# Mutating an antibody Fv against a nonstructural protein

The target was a nonstructural protein: MTPPTATQLAEEVKRLAAEYPDKQAACQYFESDTGEPCCIVGHALAKFGYTYADAAKRQWNTGVDVGELFHKGVIALGDGESYDLLDGLREVQSAQDDGLPWGEAVKALSE

The starting Fv, numbered sequentially along each chain: VH: QITLKESGPTLVKPTQTLTLTCTFSGFLSPILPPNISWIRQPPGKALEWLASIYRNDKKYYNPSLKSRLTVTKDTSKNQVVLTMTNMDPVDTATYYCARLRTSRFAYWGQGTLVTVSS VL: DIQMTQSPSSLSTSVGDRVTITCRASQDISYSLAWYQQKPGKAPKLLIYDAYALRSGVASRFSGSGSGTDFTFTISSLQPEDVATYFCQQNYNGLSTFGQGTKLEIK

Modelled complex:
Amino acid sequence: MTPPTATQLAEEVKRLAAEYPDKQAACQYFESDTGEPCCIVGHALAKFGYTYADAAKRQWNTGVDVGELFHKGVIALGDGESYDLLDGLREVQSAQDDGLPWGEAVKALSE
Amino acid sequence: QITLKESGPTLVKPTQTLTLTCTFSGFLSPILPPNISWIRQPPGKALEWLASIYRNDKKYYNPSLKSRLTVTKDTSKNQVVLTMTNMDPVDTATYYCARLRTSRFAYWGQGTLVTVSS
Amino acid sequence: DIQMTQSPSSLSTSVGDRVTITCRASQDISYSLAWYQQKPGKAPKLLIYDAYALRSGVASRFSGSGSGTDFTFTISSLQPEDVATYFCQQNYNGLSTFGQGTKLEIK
């Protein structure tokens, strides 16, 4: 599997936030009970083919932010992409984890 | 853009309580206020983190100073307040507030020097 | 409580030289380490975060490396404007600590 780039992930996160602006999800990437994606980044990773089994086996389903996902090779930086885009995705995670709905949390990408 | 400014007394007597206010502006949305930390630096010495308060009101304190520190926020005034009890001359330092972004301090106030002296 | 041991405490070297500063964490902090530059009378300036990430607008001669417990900050070719004190910082689990600082001077 080729890891999604930070741009690909950010585009999917924006799409999800536009479709489900009132959704709130302070949770891990995937629910261990059901295997369903849970947080906004988990849903985006699922679009690119990741599953709960991948996250559990590689020990990134909980306690790991987007910066650590990059270091684990789950997300890539494409040619010309800045690390600041990954940082923006981490800020979306932080806002979501603080209880903000997706339509508001996604604004952290523009900071 | 985020801007931060520290305010409070510049001279405090030993045993008194220091109260410092961080006033911030420029955050993107009323429901996305910044996470704020307090850091101090004695003249010519290392930086020492004191406390952090997150937008969801979660608070962290330097364990060696925890009994002396309280951090609170007033979102309606765009302010975070630090209280430090039982001040001593060794607490003389420049006090900064800074925006905590993820795990680092990207934006700092200019700092305010607090002198603790008889 | 995570302690940061920074070395050296001071360093005097020549323009154009490669500068290396290290930080050691008392326990594994993954990549959660930042490097700051501070000039007299000024607030610290963030240069590098997540051990490797160069902040936008920071000169490319600055770099960072390491993970876990051992971290390195490098200036590839020292410039006169790099005279400052440099600090590392961690915020693992929400509790921040700074290294003791490295005062960098030009001979």
């Amino acid at each position: 599997m080729t890891p999604p780039t930070a741009t690909q992930l950010a585009e999917e996160v924006k799409r999800l936030a536009a479709e489900y602006p009132d959704k709130q999800a302070a949770c891990q990437y995937f629910e261990s009970d059901t295997g369903e994606p849970c947080c906004i980044v988990g849903h985006a990773l699922a679009k690119f083919g990741y599953t709960y089994a991948d996250a559990a086996k590689r020990q990134w389903n909980t306690g790991v932010d987007v910066g650590e996902l990059f270091h684990k090779g789950v997300i890539a930086l494409g040619d010309g992409e800045s690390y600041d885009l990954l940082d923006g995705l981490r800020e979306v995670q932080s806002a979501q984890d603080d209880g903000l709905p997706w339509g508001e949390a996604v604004k952290a990408l523009s900071e | 853009q985020i801007t931060l400014k520290e305010s409070g007394p510049t001279l405090v007597k030993p045993t008194q309580t220091l109260t410092l206010t961080c006033t911030f502006s420029g955050f993107l949305s009323p429901i996305l206020p910044p996470n704020i930390s307090w850091i101090r630096q004695p003249p010519g010495k290392a930086l020492e983190w004191l406390a952090s308060i997150y937008r969801n009101d979660k608070k962290y304190y330097n364990p060696s100073l925890k009994s002396r520190l309280t951090v609170t926020k007033d979102t309606s005034k765009n302010q975070v307040v630090l209280t430090m009890t039982n001040m001593d001359p060794v607490d003389t330092a420049t006090y900064y507030c800074a925006r905590l972004r993820t795990s680092r301090f990207a934006y700092w106030g200019q700092g305010t020097l607090v002198t603790v002296s008889s | 409580d995570i302690q940061m041991t920074q070395s050296p405490s001071s360093l005097s070297t020549s323009v154009g030289d490669r500068v290396t500063i290290t930080c050691r964490a008392s326990q594994d902090i993954s990549y959660s380490l930042a490097w700051y530059q501070q000039k007299p009378g000024k607030a610290p300036k963030l240069l590098i975060y997540d051990a490797y990430a160069l902040r936008s607008g920071v000169a490319s001669r600055f770099s960072g490396s390491g993970s876990g417990t051992d971290f390195t900050f490098t200036i590839s070719s020292l410039q006169p404007e790099d005279v400052a004190t440099y600090f590392c910082q961690q915020n693992y689990n929400g509790l921040s600590t700074f290294g003791q600082g490295t005062k960098l001077e030009i001979k």

All structures and binding effects described here were predicted by computation, not measured in a laboratory.

## Round 1: VH Leu28Glu/Thr102Val

VH Leu28 lay against target Glu111, while VH Thr102 touched target Arg90 and hydrogen-bonded to Glu91. With Leu28Glu/Thr102Val, the binder was expected to bind about as tightly, so the starting design remained the parent sequence. Glu28 made no lasting contact, and Val102 kept only target Arg90, suggesting that the lost interactions were dispensable or offset elsewhere.

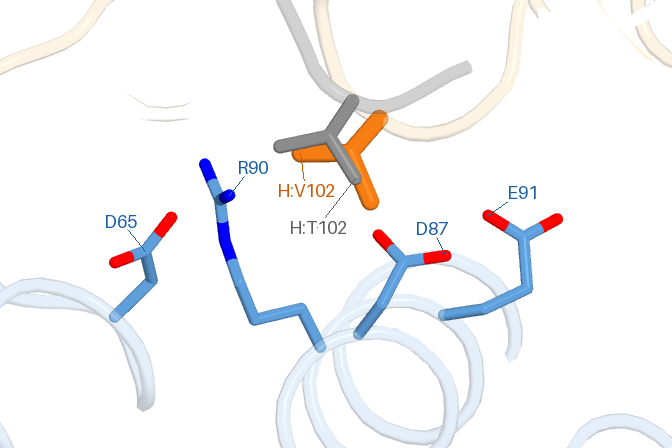
VH Thr102Val, with the old side chain gray, the new one orange, and target Asp65, Asp87, Arg90 and Glu91 blue. In every panel, a dashed line is a polar contact in that particular model; the text goes by what most predictions agree on, which may be fewer bonds.

## Round 2: VH Arg101His and VL Tyr31Lys

VH Arg101 formed a salt bridge with target Asp87 and touched Glu91; VL Tyr31 rested on target His71. In predicted binding, these mutations were a large step backward from the parent sequence. The complex could not be modelled reliably, although mostly neutral histidine would plausibly replace arginine poorly among acidic residues.

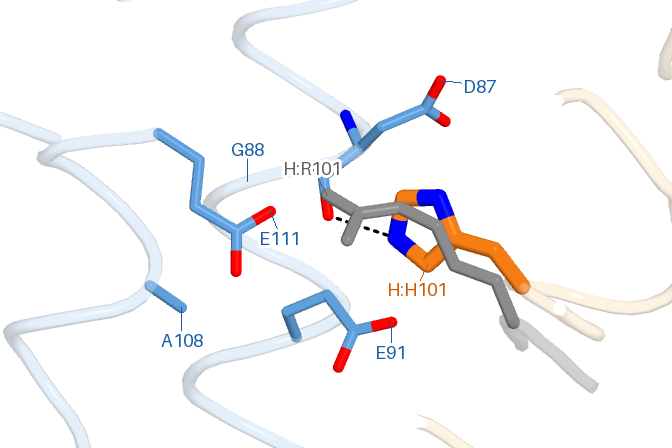
VH Arg101His with target Asp87, Glu91 and Glu111.

## Round 3: VH Leu28Tyr/Arg104Glu and VL Ala53Ser

VH Leu28 contacted target Glu111, VH Arg104 paired with target Asp87 near Arg90, and VL Ala53 touched target Tyr83. The variant was predicted to be a weaker binder. Its placement was uncertain, leaving repulsion between VH Glu104 and target Asp87 as only one possible cause.

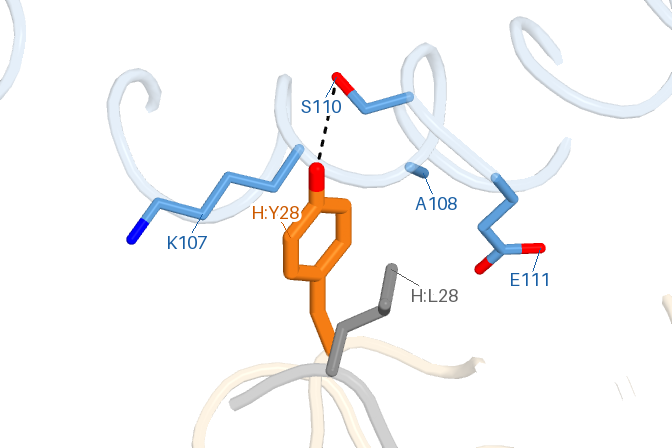
VH Leu28Tyr with target Lys107, Ser110 and Glu111.

## Round 4: VL Tyr52Phe

VL Tyr52 leaned on target His71. The prediction for Tyr52Phe was a probable improvement in binding, and it entered the parent sequence. Phe52 contacted target Phe70 and Tyr83 as well as His71. Removing the hydroxyl probably let the ring settle further into this aromatic patch.

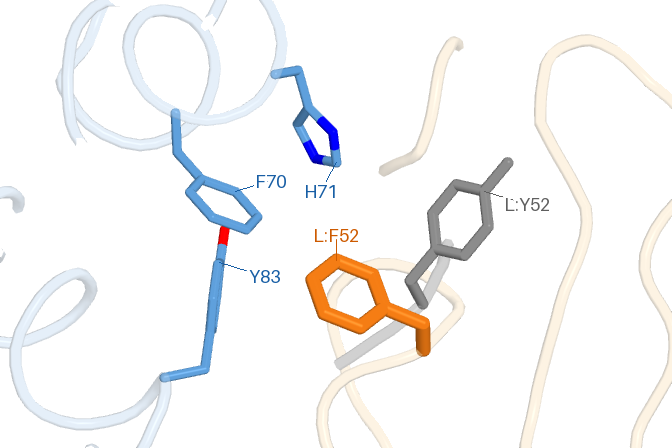
VL Tyr52Phe with target Phe70, His71 and Tyr83.

## Round 5: VH Thr102Val and VL Tyr49Lys/Ala53Met

VH Thr102 hydrogen-bonded to target Asp87 and Glu91 and touched Arg90. VL Tyr49, a framework residue, lay against target Tyr83 and Asp87 and hydrogen-bonded to Asp84; VL Ala53 touched target Tyr83. With these mutations, the binder was expected to bind less tightly.

VL Lys49 formed salt bridges with target Asp84 and Asp87, and VL Met53 additionally reached target Phe70 and Leu86. However, VH Val102 lacked threonine's hydrogen bonds, VH Arg101 lost target Asp87, and VL Asp50 lost target Tyr83. The losses apparently outweighed the gains.

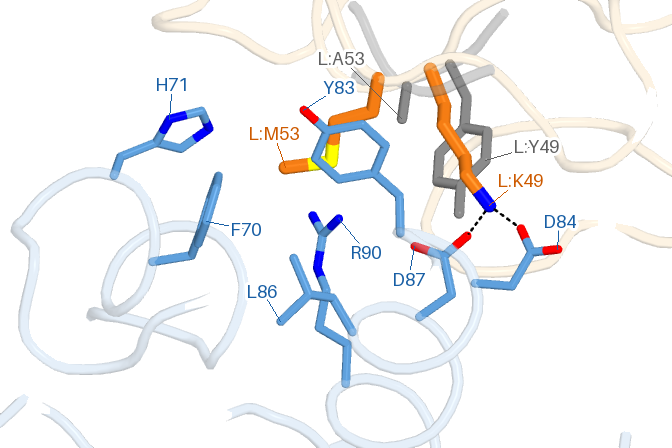
VL Tyr49Lys/Ala53Met with target Phe70, Tyr83, Asp84, Leu86 and Asp87.

## Round 6: VH Arg101Glu and VL Tyr49His

VH Arg101 bridged target Asp87 and Glu111, while VL Tyr49 engaged target Tyr83, Asp84 and Asp87. In computed binding, the pair was a major setback. VH Glu101 merely grazed target Glu91, and VL His49 kept target Tyr83 and hydrogen-bonded to Asp87 but lost Asp84. Reversing a charge among carboxylates probably hurt, though its effect was not isolated.

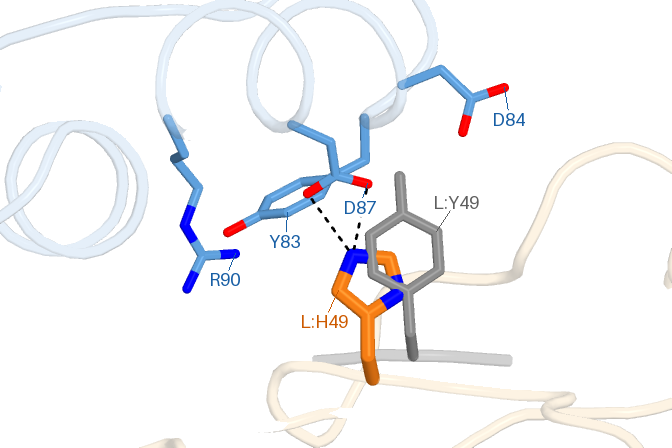
VL Tyr49His with target Tyr83, Asp84 and Asp87.

## Round 7: VL Tyr49Leu

VL Tyr49 hydrogen-bonded to the side chain and backbone of target Asp84. The leucine variant was predicted to be a weaker binder than the parent sequence. Leu49 preserved packing against target Tyr83 and Asp87 but not those hydrogen bonds, suggesting that hydrophobic contact alone was insufficient here.

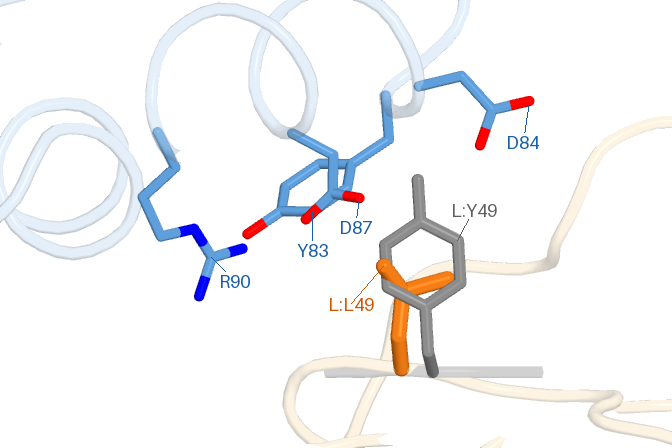
VL Tyr49Leu with target Tyr83, Asp84 and Asp87.

## Round 8: VL Ser56Lys

VL Ser56 also hydrogen-bonded to target Asp84. The prediction for Ser56Lys was a probable wash, and serine stayed. Lys56 only brushed that aspartate, a reminder that a nearby opposite charge need not produce a salt bridge.

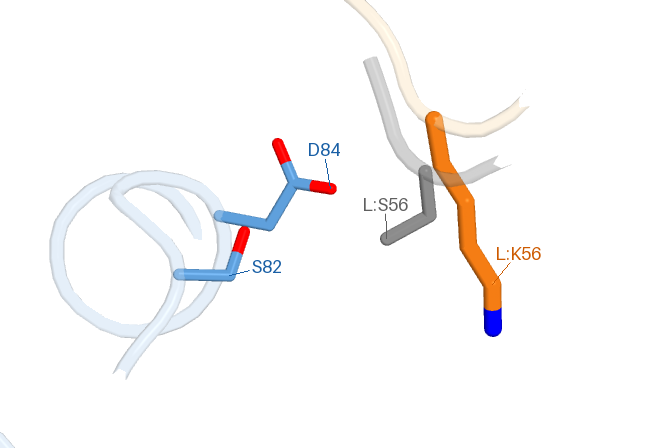
VL Ser56Lys with target Ser82 and Asp84.

## Round 9: VH Arg101His/Thr102Lys and VL Tyr31His

VH Arg101 paired with target Asp87 and Glu111, VH Thr102 hydrogen-bonded to target Asp87 and Glu91, and VL Tyr31 touched target His71. With these mutations, the binder was expected to bind far less tightly. No dependable structure emerged to explain why, but every variant lacking VH Arg101 fared much worse, always alongside other mutations.

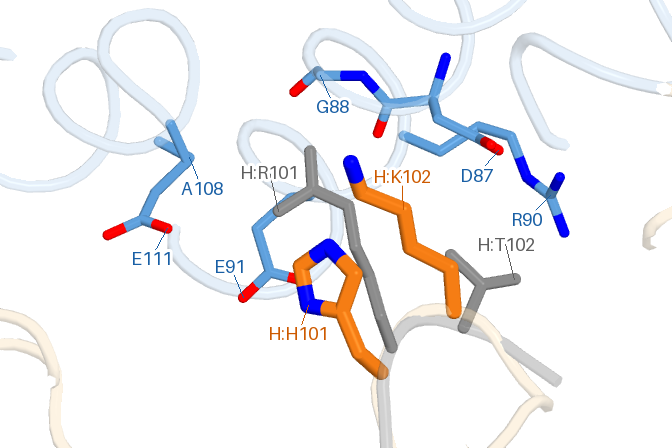
VH Arg101His/Thr102Lys with target Asp87, Arg90, Glu91 and Glu111.

## Round 10: VL Ser30Thr

VL Ser30 made only marginal contact with target Glu68. In predicted binding, Ser30Thr was neither a gain nor a loss, and it was not kept. Thr30 had no stable partner, so this position probably contributed little.

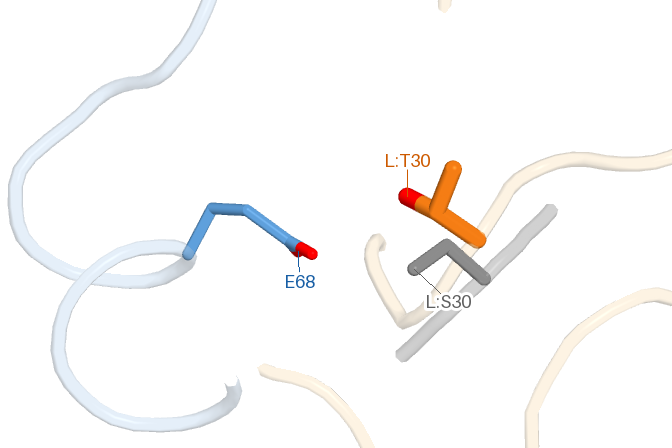
VL Ser30Thr with target Glu68.

## Round 11: VH Asn56Ser and VL Asp50Leu

VH Asn56 hydrogen-bonded to target Asp98; VL Asp50 hydrogen-bonded to target Tyr83 and formed a salt bridge with Arg90. This variant was predicted to be a much weaker binder. VH Ser56 still touched target Asp98, and VL Leu50 touched target Arg90, but their polar interactions vanished. Depriving that arginine of its countercharge plausibly contributed, although VH salt bridges also rearranged.

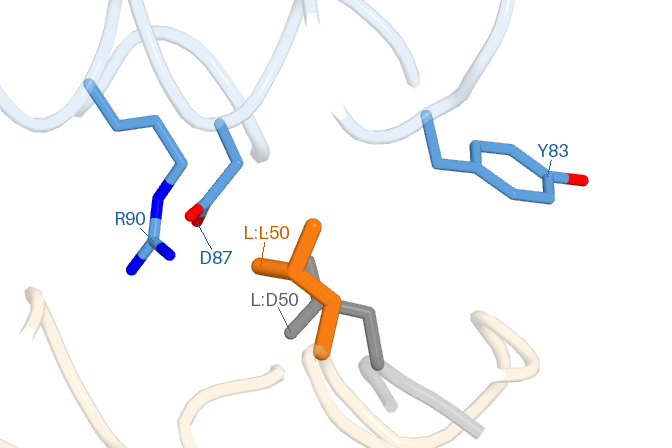
VL Asp50Leu with target Tyr83, Asp87 and Arg90.

## Round 12: VH Leu32Thr and VL Tyr49Phe/Asp50Ser

VH Leu32 rested against target Leu100, while VL Tyr49 and Asp50 together engaged target Tyr83, Asp84, Asp87 and Arg90. The prediction was a probable severe impairment of binding. No trustworthy arrangement was found, but losing the tyrosine hydroxyl and the neighbouring carboxylate may have dismantled a polar network.

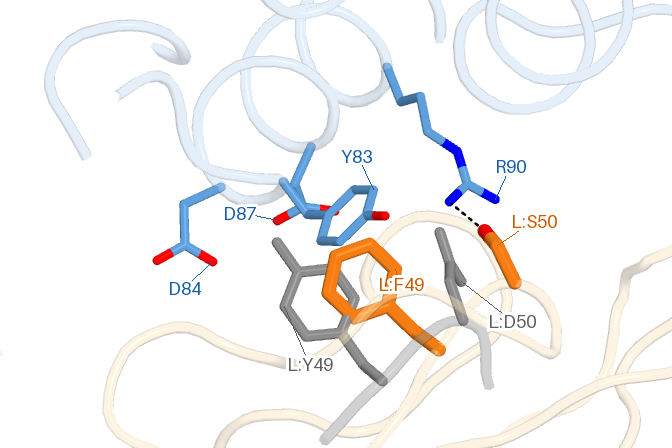
VL Tyr49Phe/Asp50Ser with target Tyr83, Asp84, Asp87 and Arg90.

## Round 13: VH Arg55Ser/Arg99Tyr and VL Tyr49Val

VH Arg55 paired with target Glu91 and Asp98, VH Arg99 paired with target Glu111, and VL Tyr49 engaged target Tyr83, Asp84 and Asp87. With all three replaced, the binder was expected to bind far more loosely. Its contacts could not be assigned, though removing positive charges facing an acidic surface probably compounded the loss of tyrosine.

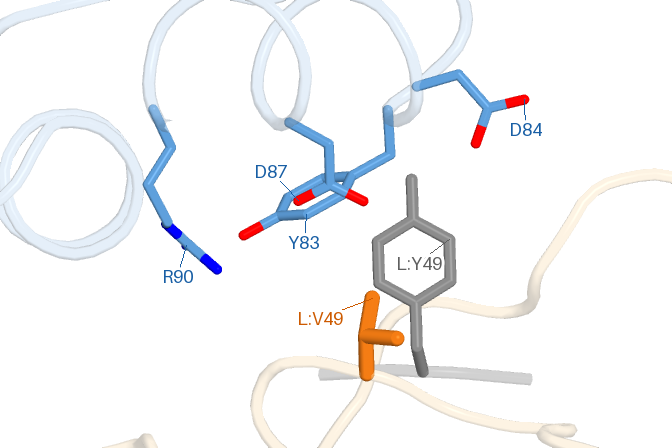
VL Tyr49Val with target Tyr83, Asp84 and Asp87.

## Round 14: VL Tyr31Ser/Tyr49Leu/Phe52Met

Together, these VL rings covered target Phe70, His71, Tyr83 and Asp87. In computed binding, replacing them was a large step backward. The binding geometry was unresolved, but the drop exceeded that of Tyr49Leu alone, suggesting a further cost from one or both of the other mutations.

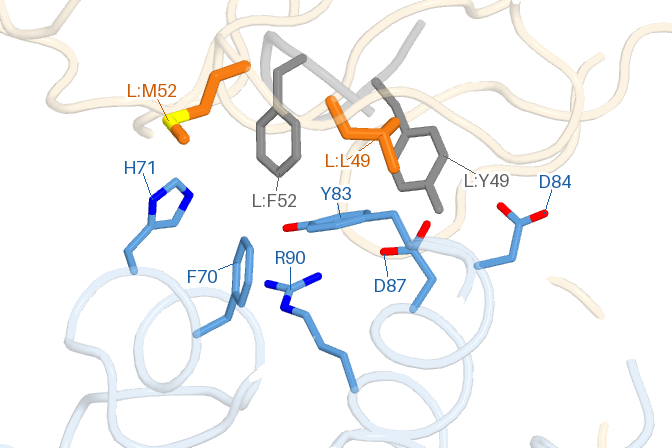
VL Tyr49Leu/Phe52Met with target Phe70, His71, Tyr83 and Asp84.

## Round 15: VL Tyr49Val

VL Tyr49 spanned target Tyr83, Asp84 and Asp87. The valine variant was predicted to be a weaker binder. Val49 reached only target Tyr83, and VH Arg101 lost its salt bridge to target Asp87. Like leucine, valine probably lacked the reach and hydrogen bonding this site favored.

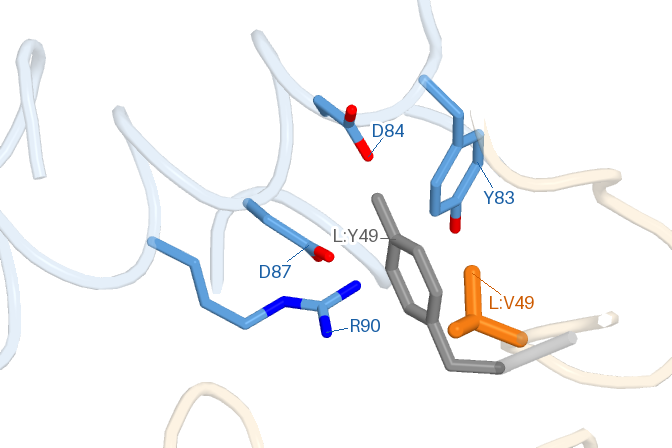
VL Tyr49Val with target Tyr83, Asp84, Asp87 and Arg90.

## Round 16: VH Ile31Leu/Thr102Ser/Ser103Thr

VH Ile31 touched target Glu104, VH Thr102 engaged target Asp87, Arg90 and Glu91, and VH Ser103 had no consistent partner. The prediction was a probable improvement in binding, and all three mutations joined the parent sequence.

VH Leu31 added target Leu100, VH Ser102 only skimmed target Arg90 and Glu91, and VH Thr103 remained unengaged. Better hydrophobic packing was a plausible cause, but no mutation was tested alone.

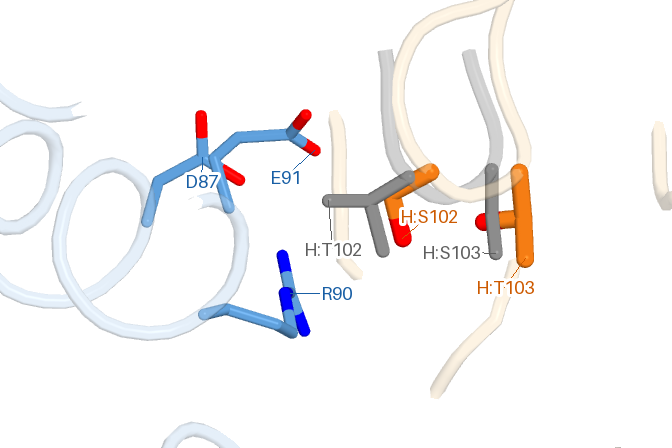
VH Thr102Ser/Ser103Thr with target Asp87, Arg90 and Glu91.

## Round 17: VH Arg104His and VL Tyr31Arg

VH Arg104 paired with target Asp87 and sat near the like-charged Arg90; VL Tyr31 rested on target His71. With these mutations, the binder was expected to bind much more tightly, and both were kept.

VL Arg31 retained target His71 and added a salt bridge to Glu68, while VH His104 scarcely contacted target Asp87 and Arg90. VH Arg99 and Arg101 gained salt bridges to target Glu91 and Glu111, respectively. New charge pairing, reduced repulsion or both could explain the gain.

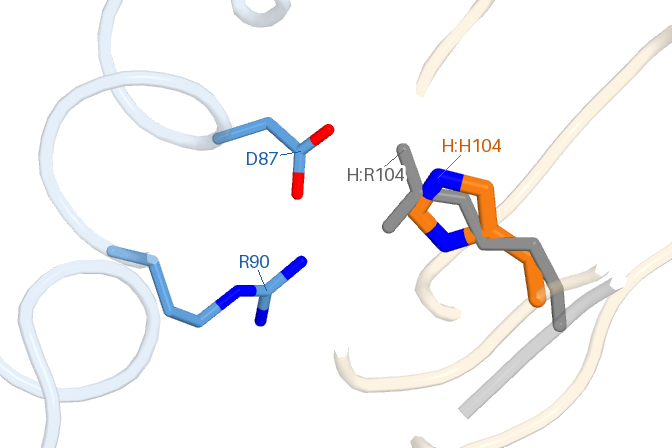
VH Arg104His with target Asp87 and Arg90.

## The final design

The best design carried VH Ile31Leu/Thr102Ser/Ser103Thr/Arg104His and VL Tyr31Arg/Tyr52Phe, and was predicted to bind far more strongly than the start.

Its sequence: VH: QITLKESGPTLVKPTQTLTLTCTFSGFLSPLLPPNISWIRQPPGKALEWLASIYRNDKKYYNPSLKSRLTVTKDTSKNQVVLTMTNMDPVDTATYYCARLRSTHFAYWGQGTLVTVSS VL: DIQMTQSPSSLSTSVGDRVTITCRASQDISRSLAWYQQKPGKAPKLLIYDAFALRSGVASRFSGSGSGTDFTFTISSLQPEDVATYFCQQNYNGLSTFGQGTKLEIK

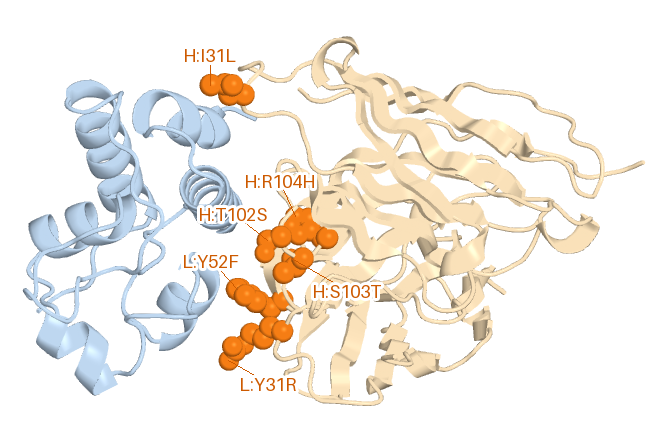
The final complex, with the target pale blue, the binder pale orange, and side chains differing from the start as orange spheres.

## What this target wants from a binder

The predictions favored arginines at VH 55, 99 and 101, facing target Asp87, Glu91, Asp98 and Glu111. Target Arg90 interrupted this acidic surface and appeared to suit aspartate at VL 50. Histidine at nearby VH 104 was favored jointly with arginine at VL 31, which reached target Glu68.

The clearest evidence came from single mutations. These favored phenylalanine at VL 52 against target Phe70, His71 and Tyr83, and tyrosine at VL 49, combining packing with hydrogen bonds to target Asp84. Less directly, the predictions supported leucines at VH 31 and 32 against target Leu100, and a small residue at VH 102. VL 30 and 56 tolerated the substitutions tried.

The predictions disfavored aliphatic replacements at VL 49, along with combinations that removed VL Asp50, replaced the arginines at VH 55, 99 or 101, or put glutamate at VH 101 or 104.